Q: The target is a translational machinery protein from Alphaproteobacteria.

Target sequence: MSGHFHAVVWIDHHEARVFHFSASEADTIVVHPKDPVRHIHHKANSIGSGHASEDQEFLQNVTNALADAGAILVTGPANEKNVLVNHIAQHAPALKAKIQGVETLGHPTDGEVLALARKFFWEDHQEPPRVS

Starting binder: GLAESRRKHRKYRRWFRLSKAYMSPRDRRKVRRKLRKARRLLRLGDEKYADEIKKTLMQVMDILSPARFARRQDLAARGLPPNDQ

The two are predicted to dock like this:
Amino acid sequence: MSGHFHAVVWIDHHEARVFHFSASEADTIVVHPKDPVRHIHHKANSIGSGHASEDQEFLQNVTNALADAGAILVTGPANEKNVLVNHIAQHAPALKAKIQGVETLGHPTDGEVLALARKFFWEDHQEPPRVS
Amino acid sequence: GLAESRRKHRKYRRWFRLSKAYMSPRDRRKVRRKLRKARRLLRLGDEKYADEIKKTLMQVMDILSPARFARRQDLAARGLPPNDQ
Repeated sequence: MSGHFHAVVWIDHHEARVFHFSASEADTIVVHPKDPVRHIHHKANSIGSGHASEDQEFLQNVTNALADAGAILVTGPANEKNVLVNHIAQHAPALKAKIQGVETLGHPTDGEVLALARKFFWEDHQEPPRVS
Repeated sequence: GLAESRRKHRKYRRWFRLSKAYMSPRDRRKVRRKLRKARRLLRLGDEKYADEIKKTLMQVMDILSPARFARRQDLAARGLPPNDQ
């Protein structure tokens, strides 16, 4: 257990970097799929049984790395962040309720991910934008 | 800027009043101390303190966030709105 209430993940097809953080500290967990190259050959739904369980295992390991957080920001460059959110909604609905945002972010350093996340929670993006 | 920090200071004082029942006595003392520090620096009105004020208020947010979450869950279980915006 990290002891930090806030977490952010940056996720793509090759890795997820999970940060449990406060204003001044952060702990990092990196999650990898076991065999990401095999997924290229099975884009169609017809051969999903074995490789689908490996994709689900990657997503579940990321879900487990987030499980202790009370507030979560999900980031990533492309669609994998949305796939993760759907996986969490389906398999860990209590954790889904803790996701407070989904942000597009490409090619970040760890420091850039942390800076975005700290800004996000400081700016209180838990509420819809105000309309005037 | 100092205007944003004044708004956050007022908000976090309200969050503390609403959520202190869900906090340990040690965490209550930490929040009171940090809110007092931020108020003192804000009263000086000098932008050179802006980063220290923001850092102090971010630490308050970190301490308050679990208590706010626990309070929101308790109220939701009772069908009550949080009223903590």

A: All structures here are computed, so every effect on binding is a prediction rather than a measurement.

Q: The first variant combines Tyr12Leu, Ser65His and Pro66Lys. In the binder, Tyr12 on helix 1 grazes the target's Trp122, while Ser65 and Pro66 on helix 3 rest against the target's Phe5. What happens?

A: The predicted effect is strongly negative. No reliable bound arrangement emerges, so there are no new contacts to explain it, and no single edit can be blamed. The starting design remains the incumbent.

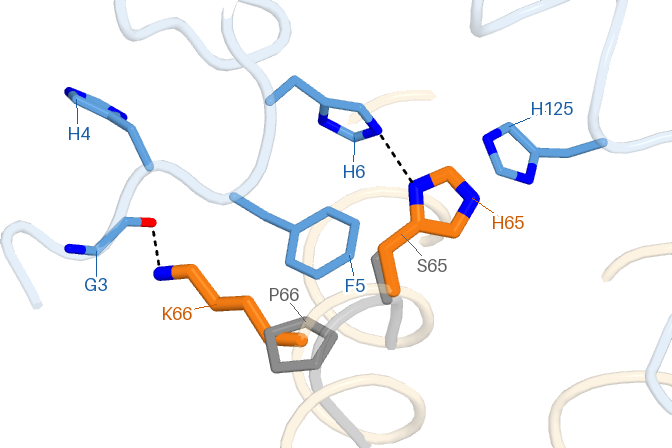
Ser65His and Pro66Lys near the target's Phe5 and His6, with old side chains gray, new ones orange and target residues blue. Here and below, any dashes link polar atoms that lie close in one sampled model; a bond that most other predictions lack is treated as absent in the text.

Q: What about Glu4Lys? The binder's Glu4, on helix 1, lies against the target's Trp122 and hydrogen-bonds to it.

A: It is predicted to weaken binding and is dropped. Lys4 forms a salt bridge with the target's Glu123, and the binder's Tyr12 settles against Trp122, but both of Glu4's contacts disappear. An exposed salt bridge probably repays too little of that loss.

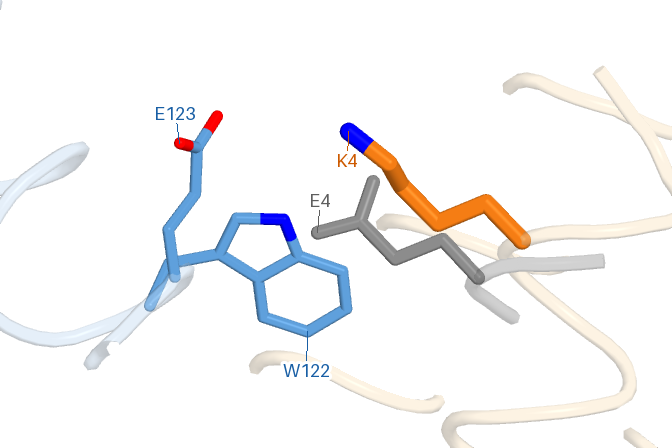
Glu4Lys beside the target's Trp122 and Glu123.

Q: How do Met61Arg and Pro66Ala fare? On helix 3, Met61 leans on the target's Phe121, and Pro66 on its Phe5.

A: The modelled interaction gets much weaker, so the incumbent stands. Arg61 still meets Phe121 and hydrogen-bonds to its backbone, while Ala66 hardly reaches Phe5. Putting a charge against an aromatic patch may be costly, as may the lost packing at 66.

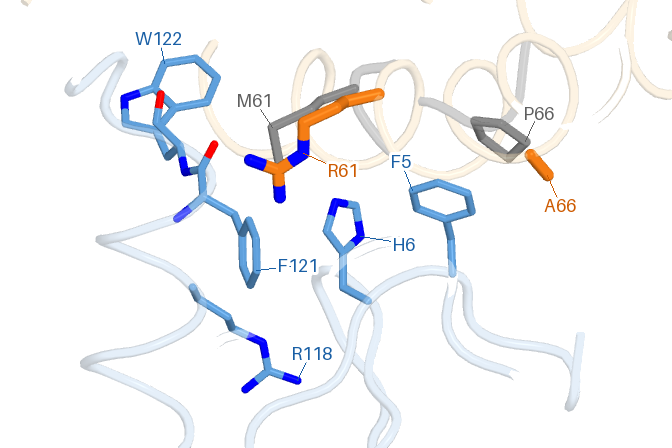
Met61Arg and Pro66Ala with the target's Phe5, His6, Phe121 and Trp122.

Q: Lys54, on helix 3, lies against the target's Trp122. What does Lys54Glu do?

A: It is heavily disfavored by the calculation, which finds no dependable complex, and Lys54 stays. Lysine's long hydrocarbon stem can cover an indole ring. Glutamate is shorter and brings negative charge toward the target's acidic Glu123 and Asp124, which may explain the result.

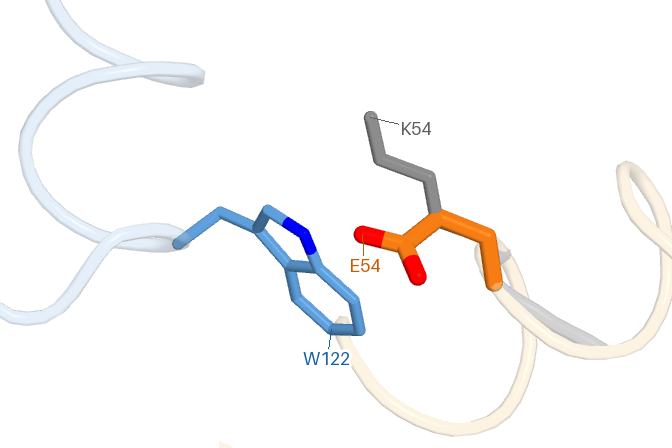
Lys54Glu beside the target's Trp122, with the variant overlaid on the earlier design's pose.

Q: Suppose Lys54Glu comes with Pro66Asp, changing both that Trp122 contact and the proline next to the target's Phe5?

A: Again the predicted effect is strongly negative, with no trustworthy pose, and the pair is discarded. Lys54Glu does comparable harm alone, so this says little about aspartate at 66.

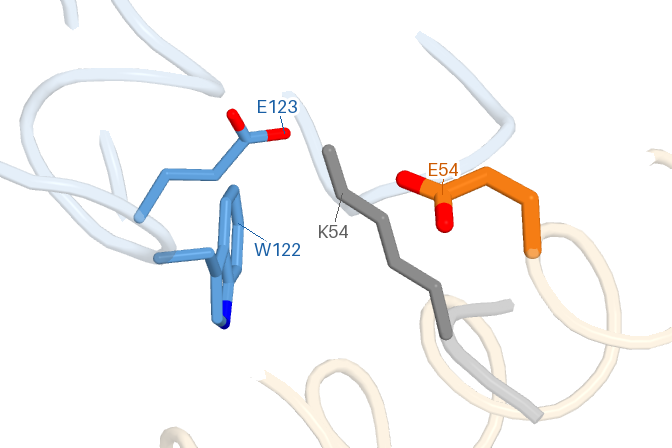
Lys54Glu near the target's Trp122 and Glu123.

Q: Next are Ser5Phe and Pro66Lys. Ser5, on helix 1, has no lasting contact with the target, and Pro66 touches the target's Phe5.

A: The pair is predicted to improve binding and joins the incumbent. The binder's new Phe5 rests on the target's Trp122, Lys66 maintains the contact with the target's Phe5, and the binder's Asp62 gains a hydrogen bond to the target's His6. Extra aromatic packing could help, as could relieving helix 3 of a proline, but the two effects cannot be separated.

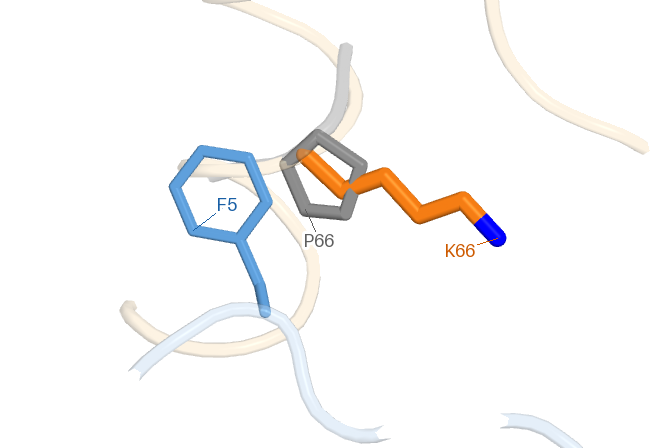
Pro66Lys beside the target's Phe5.

Q: What of Lys11Ile, Tyr12Phe and Asn83Gln? Lys11 forms a salt bridge with the target's Asp124, Tyr12 skims its Trp122, and Asn83, in a binder loop, makes no regular contact.

A: The modelled interaction gets weaker, and none is kept. The binder repositions, bringing Phe12 against Trp122 and its Trp15 against the target's Glu127 and Pro128. Ile11 only brushes Glu127, and Gln83 stays clear. The added packing may not make up for the missing salt bridge.

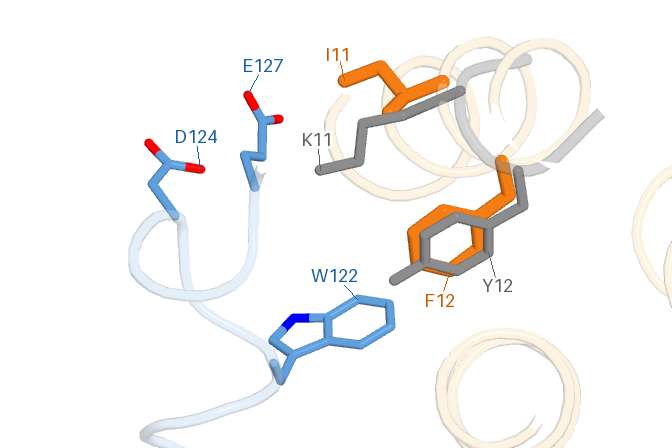
Lys11Ile and Tyr12Phe with the target's Trp122, Asp124 and Glu127.

Q: How about Lys8Leu with Asp62Thr? Lys8, on helix 1, lies along the target's Trp122 and hydrogen-bonds to its backbone. Asp62, on helix 3, touches the target's Ser22 and hydrogen-bonds to its His6 and Ala23 backbone.

A: Together they are predicted to impair binding severely, leaving no credible docked structure, so both are dropped. Leucine's side chain cannot donate a hydrogen bond, and threonine lacks aspartate's charge and reach, so two polar anchors are probably lost at once.

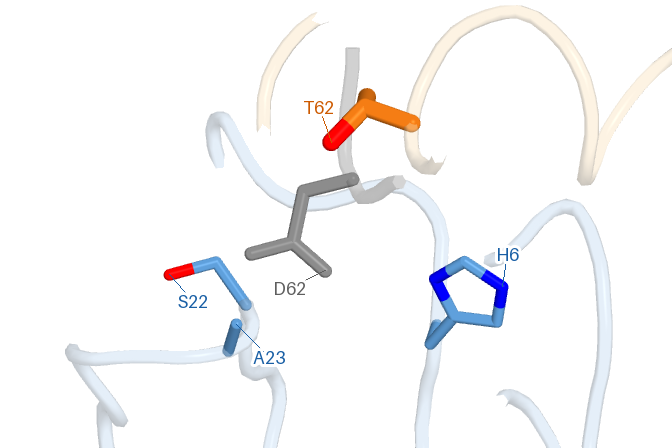
Asp62Thr among the target's His6, Ser22 and Ala23.

Q: Lys55, on helix 3, has only a glancing contact with the target's Ala23. What follows from Lys55Leu?

A: This edit is favored by the calculation and is carried forward. Leu55 also just brushes Ala23, so the contacts offer no clear explanation. Leucine may simply be a better neighbor for a methyl group, or may steady the helix.

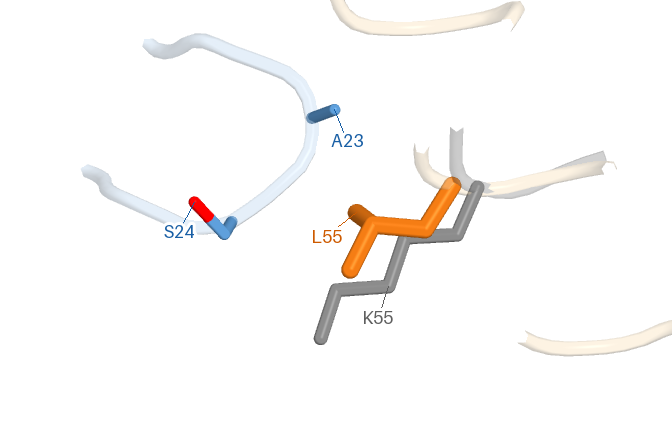
Lys55Leu near the target's Ala23 and Ser24.

Q: Consider Phe5Asp, Lys8Phe and Met61Ser. All three binder residues touch the target's Trp122, with Lys8 also bonding to its backbone and Met61 also meeting Phe121.

A: The predicted effect is sharply negative, and the incumbent is unchanged. No convincing complex forms. Removing two nonpolar side chains and a hydrogen-bond donor plausibly dismantles the enclosure around Trp122, though each edit's share is unknown.

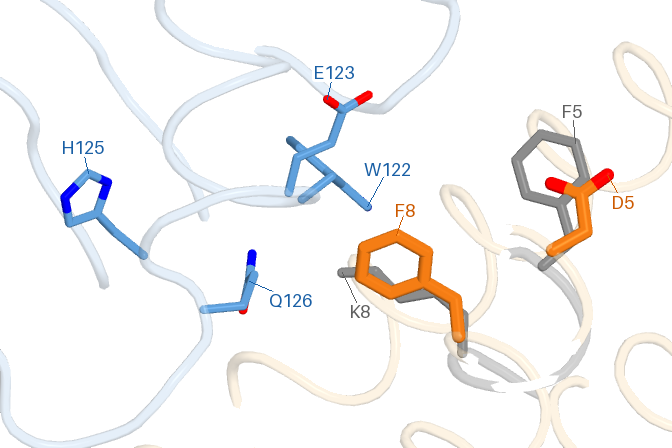
Lys8Phe and Phe5Asp near the target's Trp122, Glu123, His125 and Gln126.

Q: And Asp62Asn alone, at the residue that engages the target's His6, Ser22 and Ala23?

A: It is predicted to weaken binding greatly, so Asp62 stays. Asn62 preserves the Ser22 contact and the bond to Ala23's backbone, but the His6 hydrogen bond goes, and the binder's Met61 loses touch with the target's Trp122. Since the two side chains are nearly the same size, the carboxylate itself seems to matter, probably as a partner for histidine.

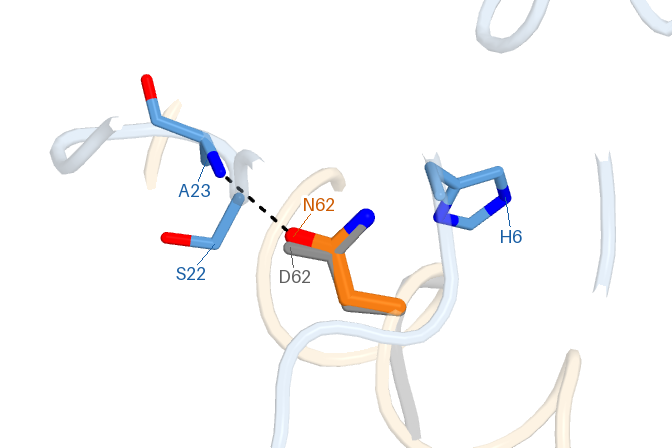
Asp62Asn with the target's His6, Ser22 and Ala23.

Q: What happens with Leu55Met and Asp62Pro? Leu55 grazes the target's Ala23, while Asp62 bonds to that residue's backbone and to His6.

A: The modelled interaction becomes far weaker, and neither is retained. Met55 still grazes Ala23, but Pro62 only skims the target's Phe5 and His6. The binder moves, gaining contacts that include a salt bridge from its Lys8 to the target's Asp124, while losing packing against the target's Arg118, Trp122 and Lys98. Proline cannot reproduce aspartate's hydrogen bonds and may distort helix 3.

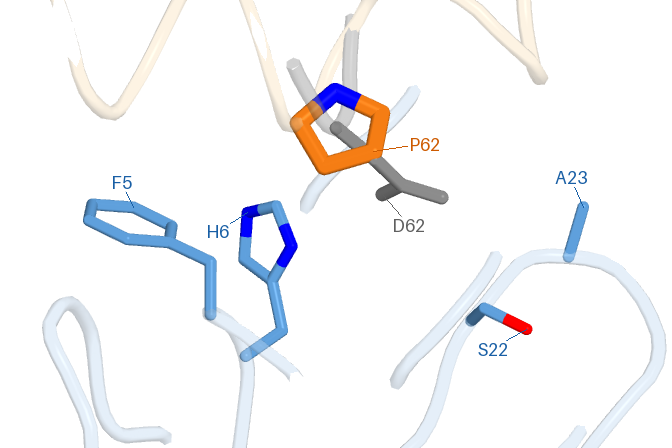
Asp62Pro near the target's Phe5, His6, Ser22 and Ala23.

Q: Now take Tyr12Pro, Lys54Arg and Gln59Glu. Tyr12 lightly touches the target's Trp122, Lys54 rests on it, and Gln59, on helix 3, brushes the target's Ala23 and Ser24.

A: The calculation strongly disfavors the set and cannot place the binder reliably, so the incumbent holds. A proline within helix 1 is a plausible cause, but arginine at 54, despite keeping the charge, cannot be cleared, and neither can Glu59.

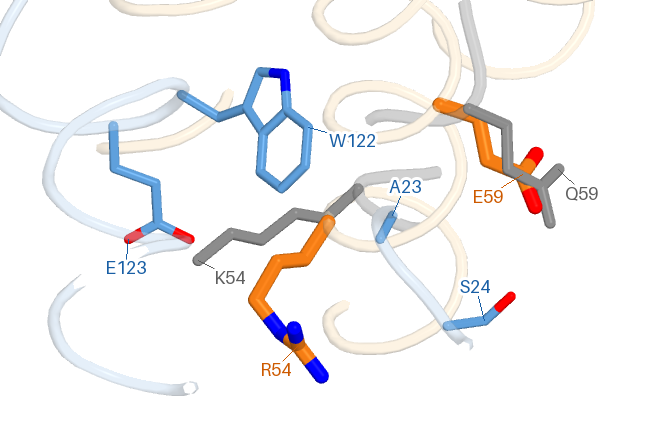
Lys54Arg and Gln59Glu with the target's Ala23, Ser24, Trp122 and Glu123.

Q: What about Asp62Tyr with Arg68Ser? Asp62 bridges the target's His6 and Ala23, whereas Arg68, further along helix 3, has no persistent partner on the target.

A: Binding is predicted to be badly impaired, with no well-defined complex, and both edits are dropped. A bulky ring probably fits poorly where a small carboxylate sat. That agrees with the other replacements at 62, although Ser68 may contribute.

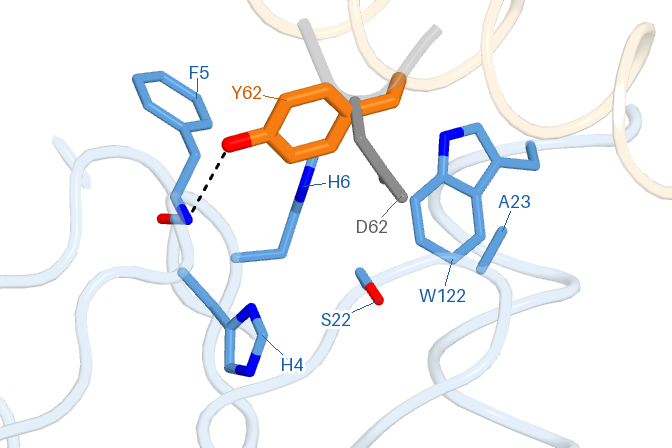
Asp62Tyr near the target's Phe5, His6, Ser22 and Ala23.

Q: How do Glu4Lys, Met61Leu and Phe69Lys fare? Glu4 hydrogen-bonds to the target's Trp122, Met61 contacts its Phe121 and Trp122, and Phe69, on helix 3, lies against its Phe5 and Lys98.

A: The modelled interaction gets considerably weaker, and the variant is set aside. Lys4 finds no stable partner, Leu61 hardly reaches either ring, and the binder's Asp62 loses its bond to the target's His6. Lys69 still touches Phe5 but sits close to the like-charged Lys98. Repulsion, looser packing and lost hydrogen bonds could all contribute.

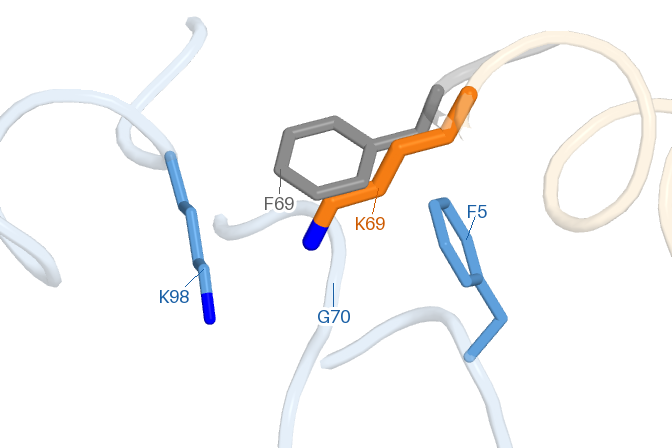
Phe69Lys with the target's Phe5, Gly70 and Lys98.

Q: What do Lys8Glu and Lys11Leu do? Lys8 touches the target's Trp122 and bonds to its backbone, while Lys11 has no consistent contact in this incumbent.

A: Their predicted effect is very negative, with no reliable pose, so both lysines stay. Glutamate cannot donate the backbone hydrogen bond, and stripping positive charge from helix 1 probably suits the target's nearby acidic residues poorly.

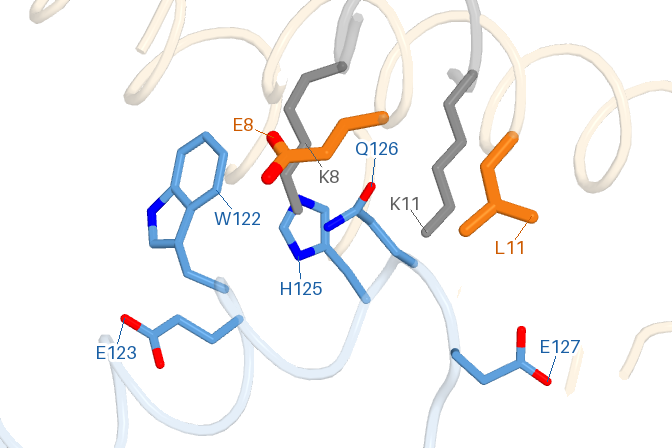
Lys8Glu and Lys11Leu near the target's Trp122, Glu123 and Glu127.

Q: Next come Phe16Tyr, Pro25Arg and Ser65His. Phe16 on helix 1 and Pro25 on helix 2 make no lasting target contact, and Ser65 rests against the target's Phe5.

A: They are predicted to strengthen binding, and all three enter the incumbent. Tyr16 and Arg25 remain out of contact. His65 nestles among the target's Phe5, His6, Phe121 and Gln126, hydrogen-bonds to His6 and Asp124, and makes a backbone hydrogen bond with Gln126. The binder shifts, and its Lys8 gains a salt bridge to Asp124.

A ring that both packs and hydrogen-bonds is the likeliest explanation, though it is not tested alone. His65 and Lys66 also appear in the first variant, so their value seems to depend on the surrounding sequence, perhaps on keeping Tyr12.

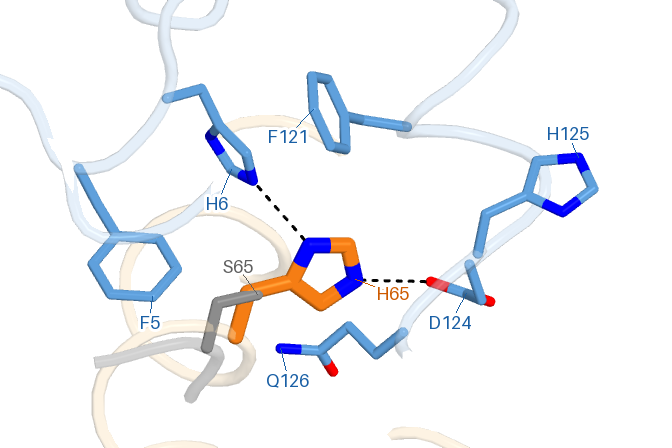
Ser65His among the target's Phe5, His6, Phe121, Asp124, His125 and Gln126.

Q: What about Glu4Tyr, Arg72Asn and Gln73Ile? Glu4 hydrogen-bonds to the target's Trp122. On helix 3, Arg72 bonds to the backbone of the target's Gln126 and lies along its Pro128 and Pro129, while Gln73 grazes Pro129.

A: The modelled interaction gets much weaker, and the edits are not kept. Tyr4 both bonds to Trp122 and leans on it, and the binder's Tyr12 meets that ring as the binder shifts. Asn72 and Ile73, however, lose hold of the target. Asparagine is probably too short to replace arginine along that loop.

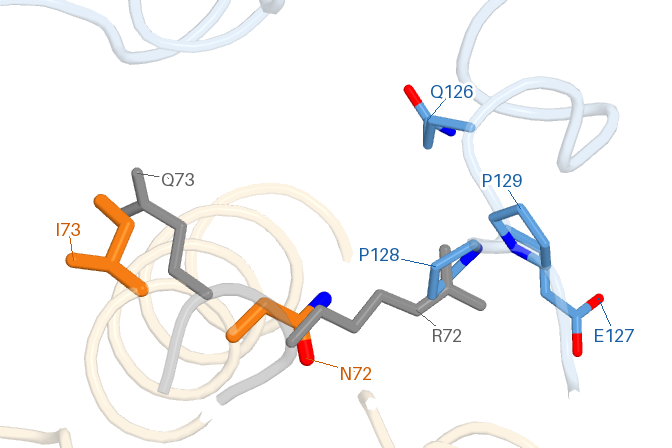
Arg72Asn and Gln73Ile beside the target's Gln126, Glu127, Pro128 and Pro129.

Q: Which design is best overall?

A: The incumbent carrying Ser5Phe, Phe16Tyr, Pro25Arg, Lys55Leu, Ser65His and Pro66Lys. It is predicted to bind far better than the starting design, and its interface is modelled with confidence.

Final binder: GLAEFRRKHRKYRRWYRLSKAYMSRRDRRKVRRKLRKARRLLRLGDEKYADEIKLTLMQVMDILHKARFARRQDLAARGLPPNDQ

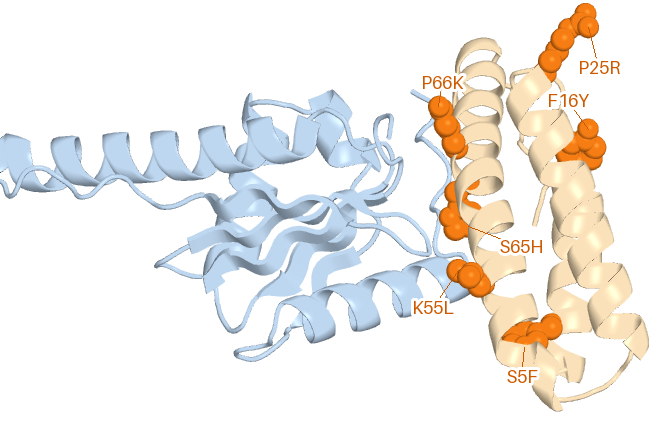
The whole final complex, with the target pale blue, the binder pale orange and side chains that differ from the start shown as orange spheres.

Q: What does this target want from a binder?

A: The predictions favor enclosing the target's Trp122 with nonpolar groups from the binder's Phe5, Leu57 and Met58, the stems of Lys8 and Lys54, and a flexible Met61 that also reaches the target's Phe121. Glu4 and Lys8 add hydrogen bonds to Trp122, while Lys8, Lys11 and Tyr12 offer positive charges and a hydroxyl to the target's Asp124.

Along helix 3, they favor leucine at 55 beside the target's Ala23, a small carboxylate at 62 between its His6 and Ala23, and histidine at 65 for combined packing and hydrogen bonding. Lys66 and an uncharged, aromatic Phe69 cover the target's Phe5, and a long Arg72 reaches the loop from Gln126 to Pro129.

The clearest things to avoid, each tested alone, are glutamate at 54, lysine at 4 and even the modest change to asparagine at 62. On evidence from combined edits, the predictions also disfavor replacing Lys8 or Met61, shortening Arg72, adding prolines within the binding helices and placing positive charge beside the target's Lys98.